# A nanobody against a Nocardioides carrier domain-containing protein

The target is a carrier domain-containing protein from Nocardioides.

Target sequence: MTHEDMTLSEQLLRECAAIPVDTDDGELTAIAIAIHLEESLGCVVPADRLDRDHLVPSVALERTVRELRGES

Starting nanobody, numbered sequentially along the chain: QVQLVESGGGLVQAGGSLRLACIASGRISDVDAVAWFRQAPGKEREFVAAIMIRPGITYYGESVKGRFTISRDNAKNTVYLQMNRLKPEDTAVYFCAALRIRPSDSGGLLVEEFWGQGTQVTVSS

All structures and binding outcomes here are computational estimates, and none has been measured.

## The CDR2 loop

The first mutant carries Pro55Ser in the binder's CDR2, where the proline only grazes the target's Glu38. Predicted affinity rises, and this mutant becomes the baseline. Serine makes no more of Glu38, but elsewhere the binder's Ala33 and Leu99 meet the target's Ile35, and its Glu113 hydrogen-bonds to the backbone of the target's Asp22. Removing the rigid proline may let the nanobody settle differently.

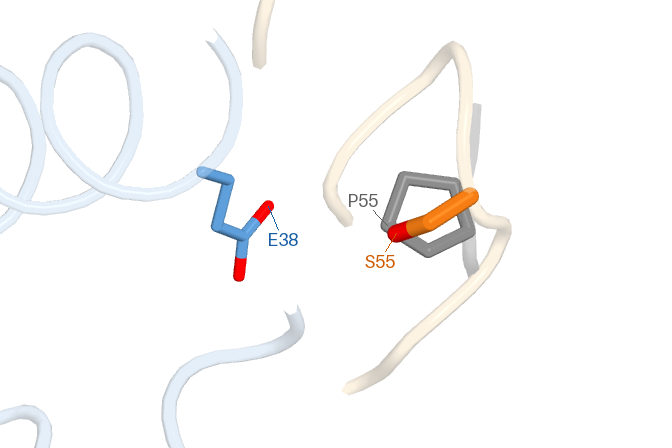
Pro55Ser beside the target's Glu38, with the old side chain gray, the new one orange and target residues blue. The close-ups each come from a single predicted structure, whose polar contacts are dashed; the text follows the consensus of the predictions, so the two can differ.

Thr58Val alters a CDR2 residue with no lasting target contact. Predicted affinity is essentially unchanged, and threonine stays. Valine merely brushes the target's Ala47, so trading a hydroxyl for a methyl probably matters little here.

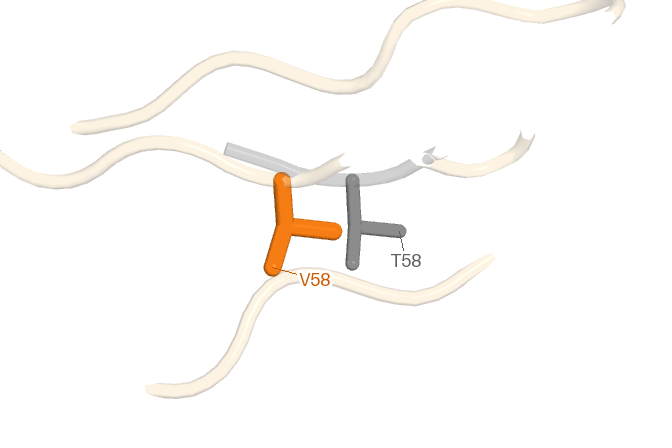
Thr58Val, with no target residue near enough to be drawn.

## Along the helix bearing the target's Ile35

Leu99Arg changes a CDR3 leucine that lies against the target's Leu28, Ile31, Ala32 and Ile35. Predicted affinity falls sharply, and the model finds no reliable placement for the binder. This nonpolar stretch of helix would likely bury arginine's charge without a partner.

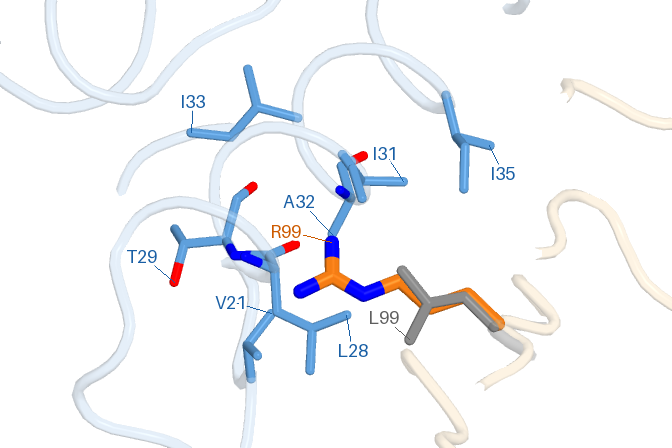
Leu99Arg laid onto the earlier design's pose, among target residues including Leu28, Ile31, Ala32 and Ile35.

In CDR1, Ala33Tyr replaces a methyl group that touches the target's Ile35. The mutant is far less likely to bind than the baseline, by the model, and its position on the target is uncertain. There may be no room for a ring so close to the helix.

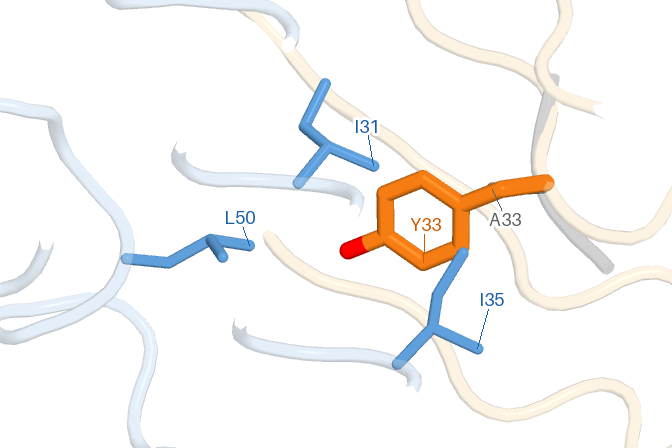
Ala33Tyr with the target's Ile31, Ile35 and Leu50.

Ala33Leu puts an aliphatic side chain at the same contact with the target's Ile35. It is expected to be a much weaker binder than the baseline, again with no dependable pose. Since leucine is purely nonpolar, size is the likelier problem in both replacements, and alanine stays.

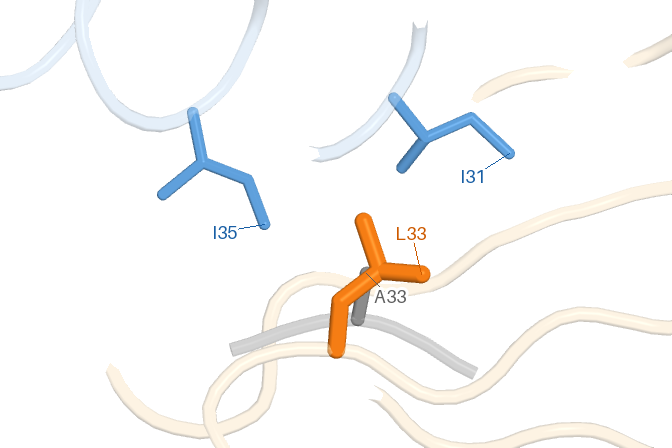
Ala33Leu with the target's Ile31 and Ile35.

## The CDR3 and CDR2 contact surfaces

Leu109Tyr changes a CDR3 residue resting on the target's Ile19 and His36. Predicted affinity holds level, so leucine is retained. Tyrosine keeps His36 and trades Ile19 for the target's Glu15, while the binder's Tyr59 loses its backbone hydrogen bond to the target's Val45. The site appears open enough for a ring, without rewarding one.

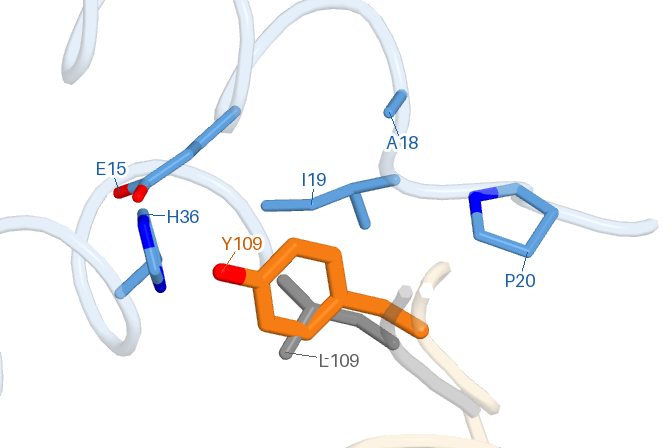
Leu109Tyr near the target's Glu15, Ile19 and His36.

Leu99Ile reshapes the binder side chain that spans the target's Leu28, Ile31, Ala32 and Ile35. The modelled interface is about as good as before, and the baseline stands. Isoleucine reaches only Leu28 and Ile35, but the binder's Ala50 picks up Ile31. Unlike arginine, it keeps the patch nonpolar, which may explain the tolerance.

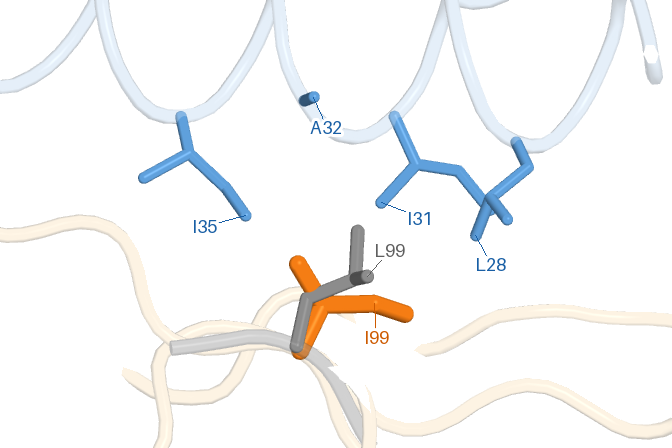
Leu99Ile with the target's Leu28, Ile31, Ala32 and Ile35.

Met52Phe alters a CDR2 methionine that leans on the target's Ile35. Predicted affinity decreases, although phenylalanine also reaches the target's Ile31, Ala34 and Leu50. The binder's Asp32 now lies near the like-charged Glu39 of the target, and the binder's Glu113 loses touch with the target's Asp22. A rigid ring may force a less favorable seating than flexible methionine allows.

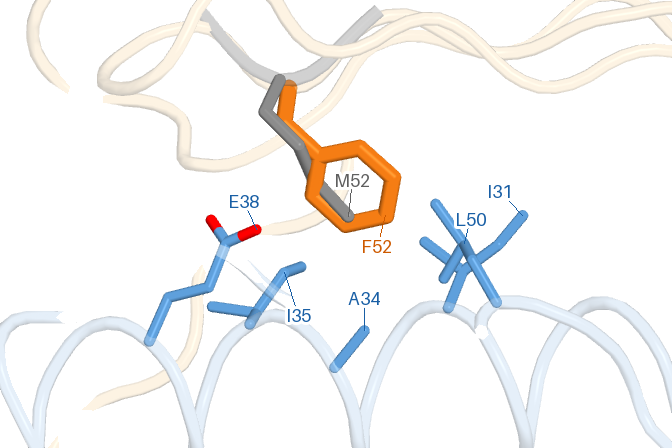
Met52Phe among the target's Ile31, Ala34, Ile35, Glu38 and Leu50.

The next mutant combines Ile57Leu in CDR2, which touches the target's Val44, with Ile101Met in CDR3, which touches the target's Ala32 and Ile35. Predicted affinity shows no clear change, and neither is adopted. Both new residues keep those partners, and methionine adds the target's Ile19. The pair seems simply to preserve the existing hydrophobic contact.

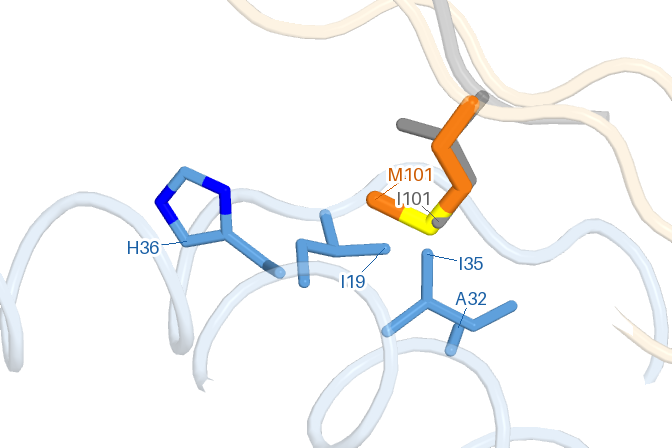
Ile101Met with the target's Ile19, Ala32, Ile35 and His36.

Val111Met lengthens a CDR3 side chain that sits against the target's Pro20. The modelled interface improves, and the mutant becomes the baseline. Methionine leaves Pro20 for the target's Val21, Leu28 and Ala32, apparently filling a nonpolar recess between loop and helix that valine cannot reach. CDR2 contacts shift too: the binder's Met52 gains the target's Leu50, while its Tyr59 lets go of the target's Val45 and Ala47.

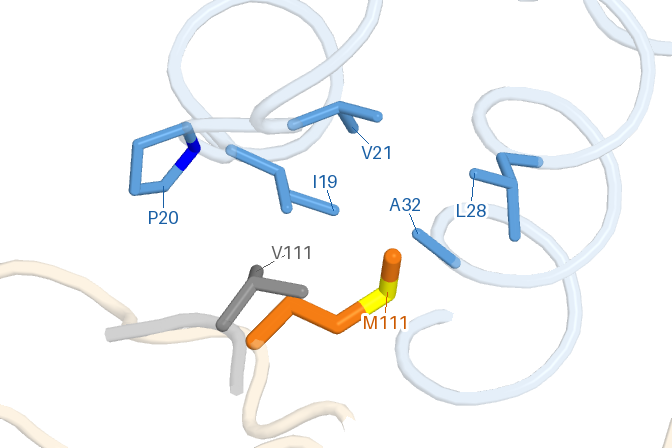
Val111Met with the target's Ile19, Pro20, Val21, Leu28 and Ala32.

Leu109Ala trims the binder's contact with the target's Ile19 and His36. Predicted affinity stays about the same, and the change is not kept. Alanine still meets His36, and the neighboring binder residue Leu110 picks up the target's Pro20. With tyrosine also tolerated, side-chain size seems unimportant here.

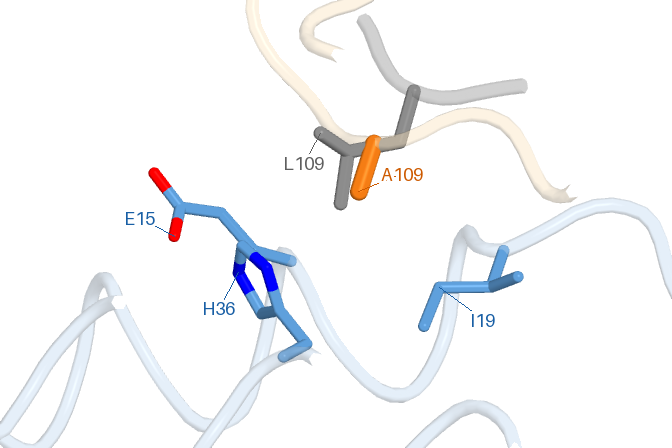
Leu109Ala near the target's Glu15, Ile19 and His36.

Tyr59His and Ile101Val come together. The CDR2 tyrosine contacts the target's Glu27, Ile31, Leu50 and Asp51 and hydrogen-bonds to its Arg52 backbone, while the CDR3 isoleucine covers the target's Ala32 and Ile35. The mutant is expected to bind about as well as the baseline, which remains in place. Valine keeps both partners, and histidine gives up Ile31 and Arg52 but hydrogen-bonds to Glu27 and the Leu50 backbone. The new polar bonds may offset the lost contacts.

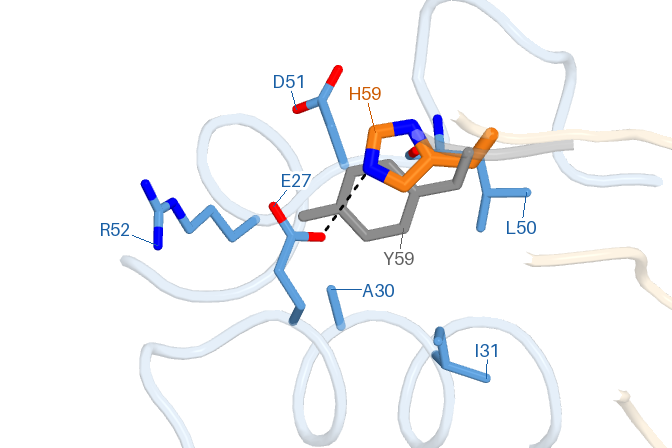
Tyr59His among target residues including Glu27, Leu50, Asp51 and Arg52.

Leu99Met returns to the CDR3 leucine, which in this baseline touches the target's Leu28 and Ile31. Predicted affinity is little altered, and leucine stays. Methionine holds only Ile31, while the binder's Tyr59 gains a hydrogen bond to the target's Glu27. As with isoleucine, nonpolar character seems to matter more than exact shape.

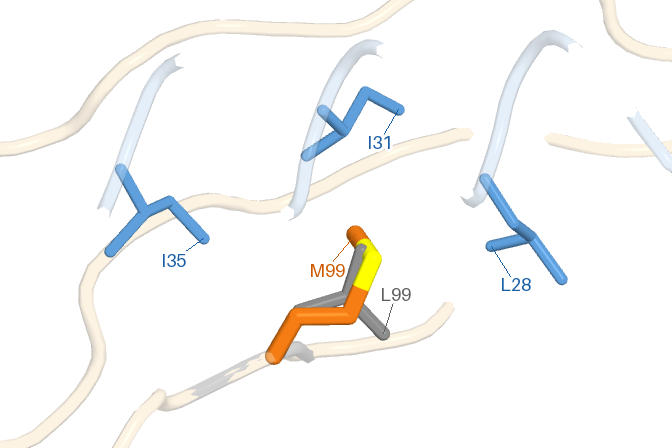
Leu99Met with the target's Leu28, Ile31 and Ile35.

## Around the target's acidic residues

Val31Ile changes a CDR1 residue with no consistent target contact, and the accompanying Glu113Asp shortens a CDR3 side chain near the like-charged Asp22 of the target. Predicted affinity drops steeply. Neither new residue holds a target contact, and the binder's Met111 loses the target's Leu28. The contacts do not explain so large a fall, and neither change can be singled out.

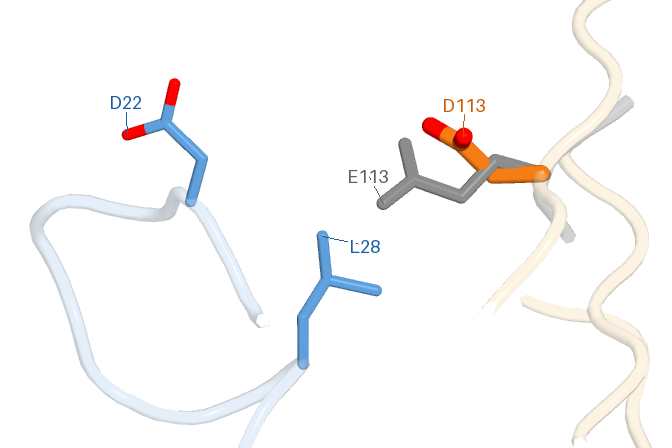
Glu113Asp with the target's Asp22 and Leu28.

Ile57Asp places a carboxylate where the binder's isoleucine lies across the target's Val44, Ala47 and Leu50. The modelled interface deteriorates. Aspartate abandons these partners and sits near the target's Glu38, and the binder's Asp32 approaches the target's Glu39. Lost hydrophobic contact and charge repulsion probably both contribute.

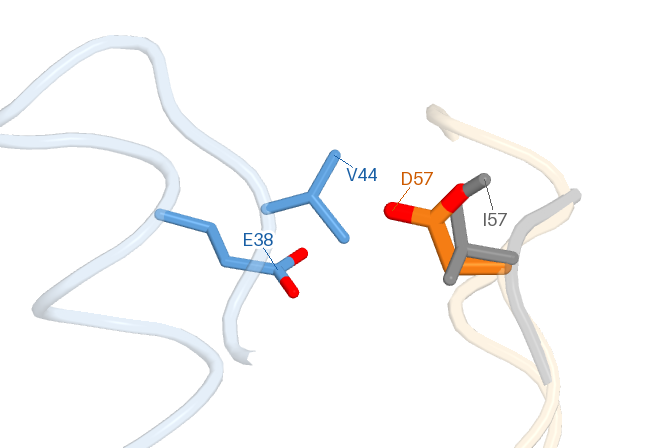
Ile57Asp near the target's Glu38 and Val44, with the old binder laid onto the new pose.

Leu99Val and Ile101Asp alter CDR3 residues that touch, respectively, the target's Leu28 and Ile31 and its Ala32 and Ile35. This mutant is expected to be a weaker binder. Both new side chains reach only Ile35, and the binder's Met111 slips off the target's Val21 and Leu28. Shorter side chains and a charge on the nonpolar helix face are plausible causes, but their effects cannot be separated.

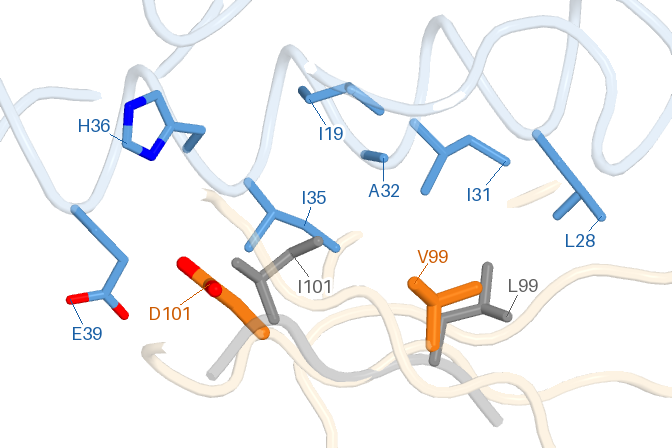
Leu99Val and Ile101Asp with target residues including Leu28, Ile31, Ala32 and Ile35.

Ser55Arg introduces a long, positive side chain where the binder's serine now touches the target's Val44. Predicted affinity falls. Arginine hydrogen-bonds to the backbone of the target's Glu38 and Cys43, but the binder's Ala50 loses the target's Ile31, and its Met52 loses the target's Ala34 and Leu50. The new bonds seem not to repay the disturbed packing.

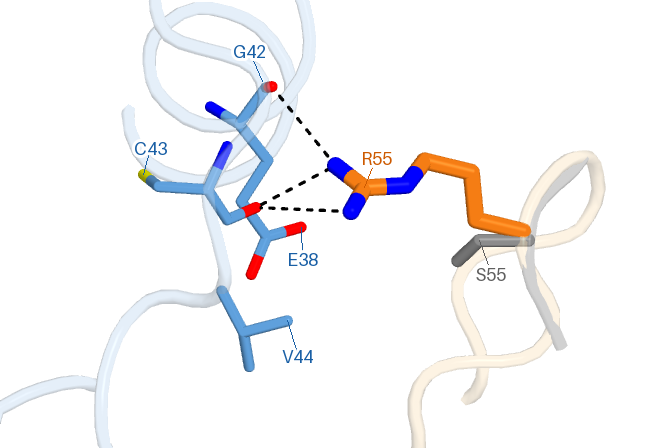
Ser55Arg with the target's Glu38, Gly42, Cys43 and Val44, the old binder laid onto the new pose.

Asp32Gly removes a CDR1 side chain that touches the target's Ile35, while Leu109Ala trims the CDR3 residue on the target's Ile19 and His36. Predicted affinity increases, and both changes are kept. Glycine scarcely reaches Ile35, alanine retains both partners, and the binder's Ile101 and Leu110 gain the target's His36 and Pro20, respectively. Leu109Ala alone was neutral on the same baseline, which points to Asp32Gly or to the combination. Removing a carboxylate that lay near the target's Glu39 in several models may relieve repulsion.

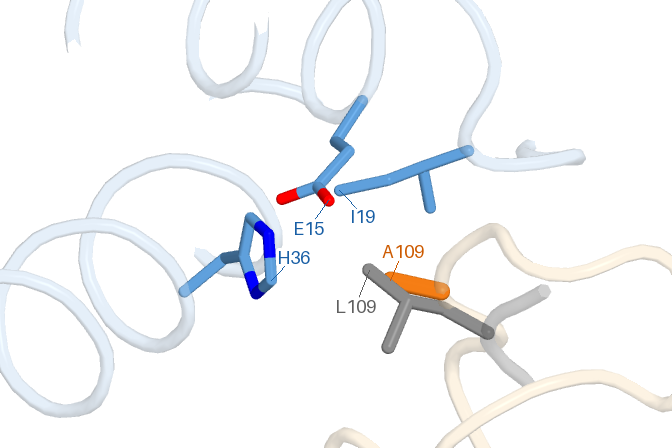
Leu109Ala in the double mutant, near the target's Glu15, Ile19 and His36.

## What this target asks of a binder

The best design carries Asp32Gly, Pro55Ser, Leu109Ala and Val111Met. It is predicted to bind far more strongly than the starting nanobody, and its interface is modelled with confidence.

Final sequence: QVQLVESGGGLVQAGGSLRLACIASGRISDVGAVAWFRQAPGKEREFVAAIMIRSGITYYGESVKGRFTISRDNAKNTVYLQMNRLKPEDTAVYFCAALRIRPSDSGGALMEEFWGQGTQVTVSS

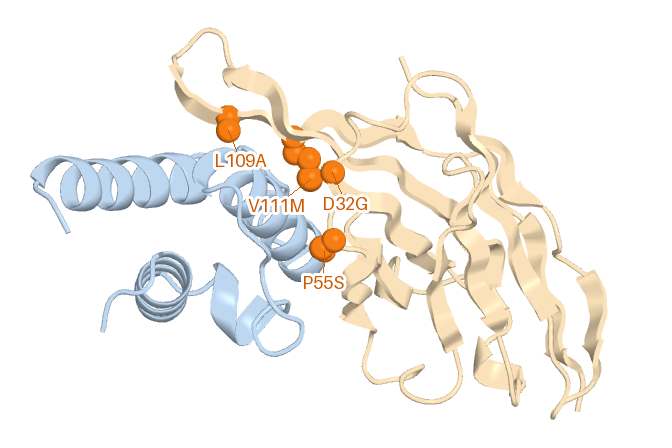
The final complex, with the target pale blue, the binder pale orange and side chains that differ from the start as orange spheres.

The predictions favor nonpolar cover for the target's Leu28, Ile31, Ala32 and Ile35. In the binder, that means leucine, isoleucine or methionine at 99, a hydrophobic residue at 101, and small alanine at 33, supported by Phe37, Phe47 and Ala50. Methionine at binder position 111 extends this cover to the target's Val21.

In CDR2, they favor flexible methionine at 52, serine at 55 and an aliphatic residue at 57, facing the target's surface around Val44, Ala47 and Leu50. The binder's Tyr59 adds packing and a hydrogen bond to the target's backbone. Binder position 109 accepts large or small side chains, and glycine is favored at 32, at least alongside Ala109.

The models argue against bulk at binder position 33, phenylalanine at 52, arginine at 55 or 99, and aspartate at 57. They also disfavor the pairs Val31Ile with Glu113Asp and Leu99Val with Ile101Asp. Acidic groups near the target's Glu38 and Glu39 appear best avoided, and added contacts seem to help only when the nanobody stays well seated on the helix.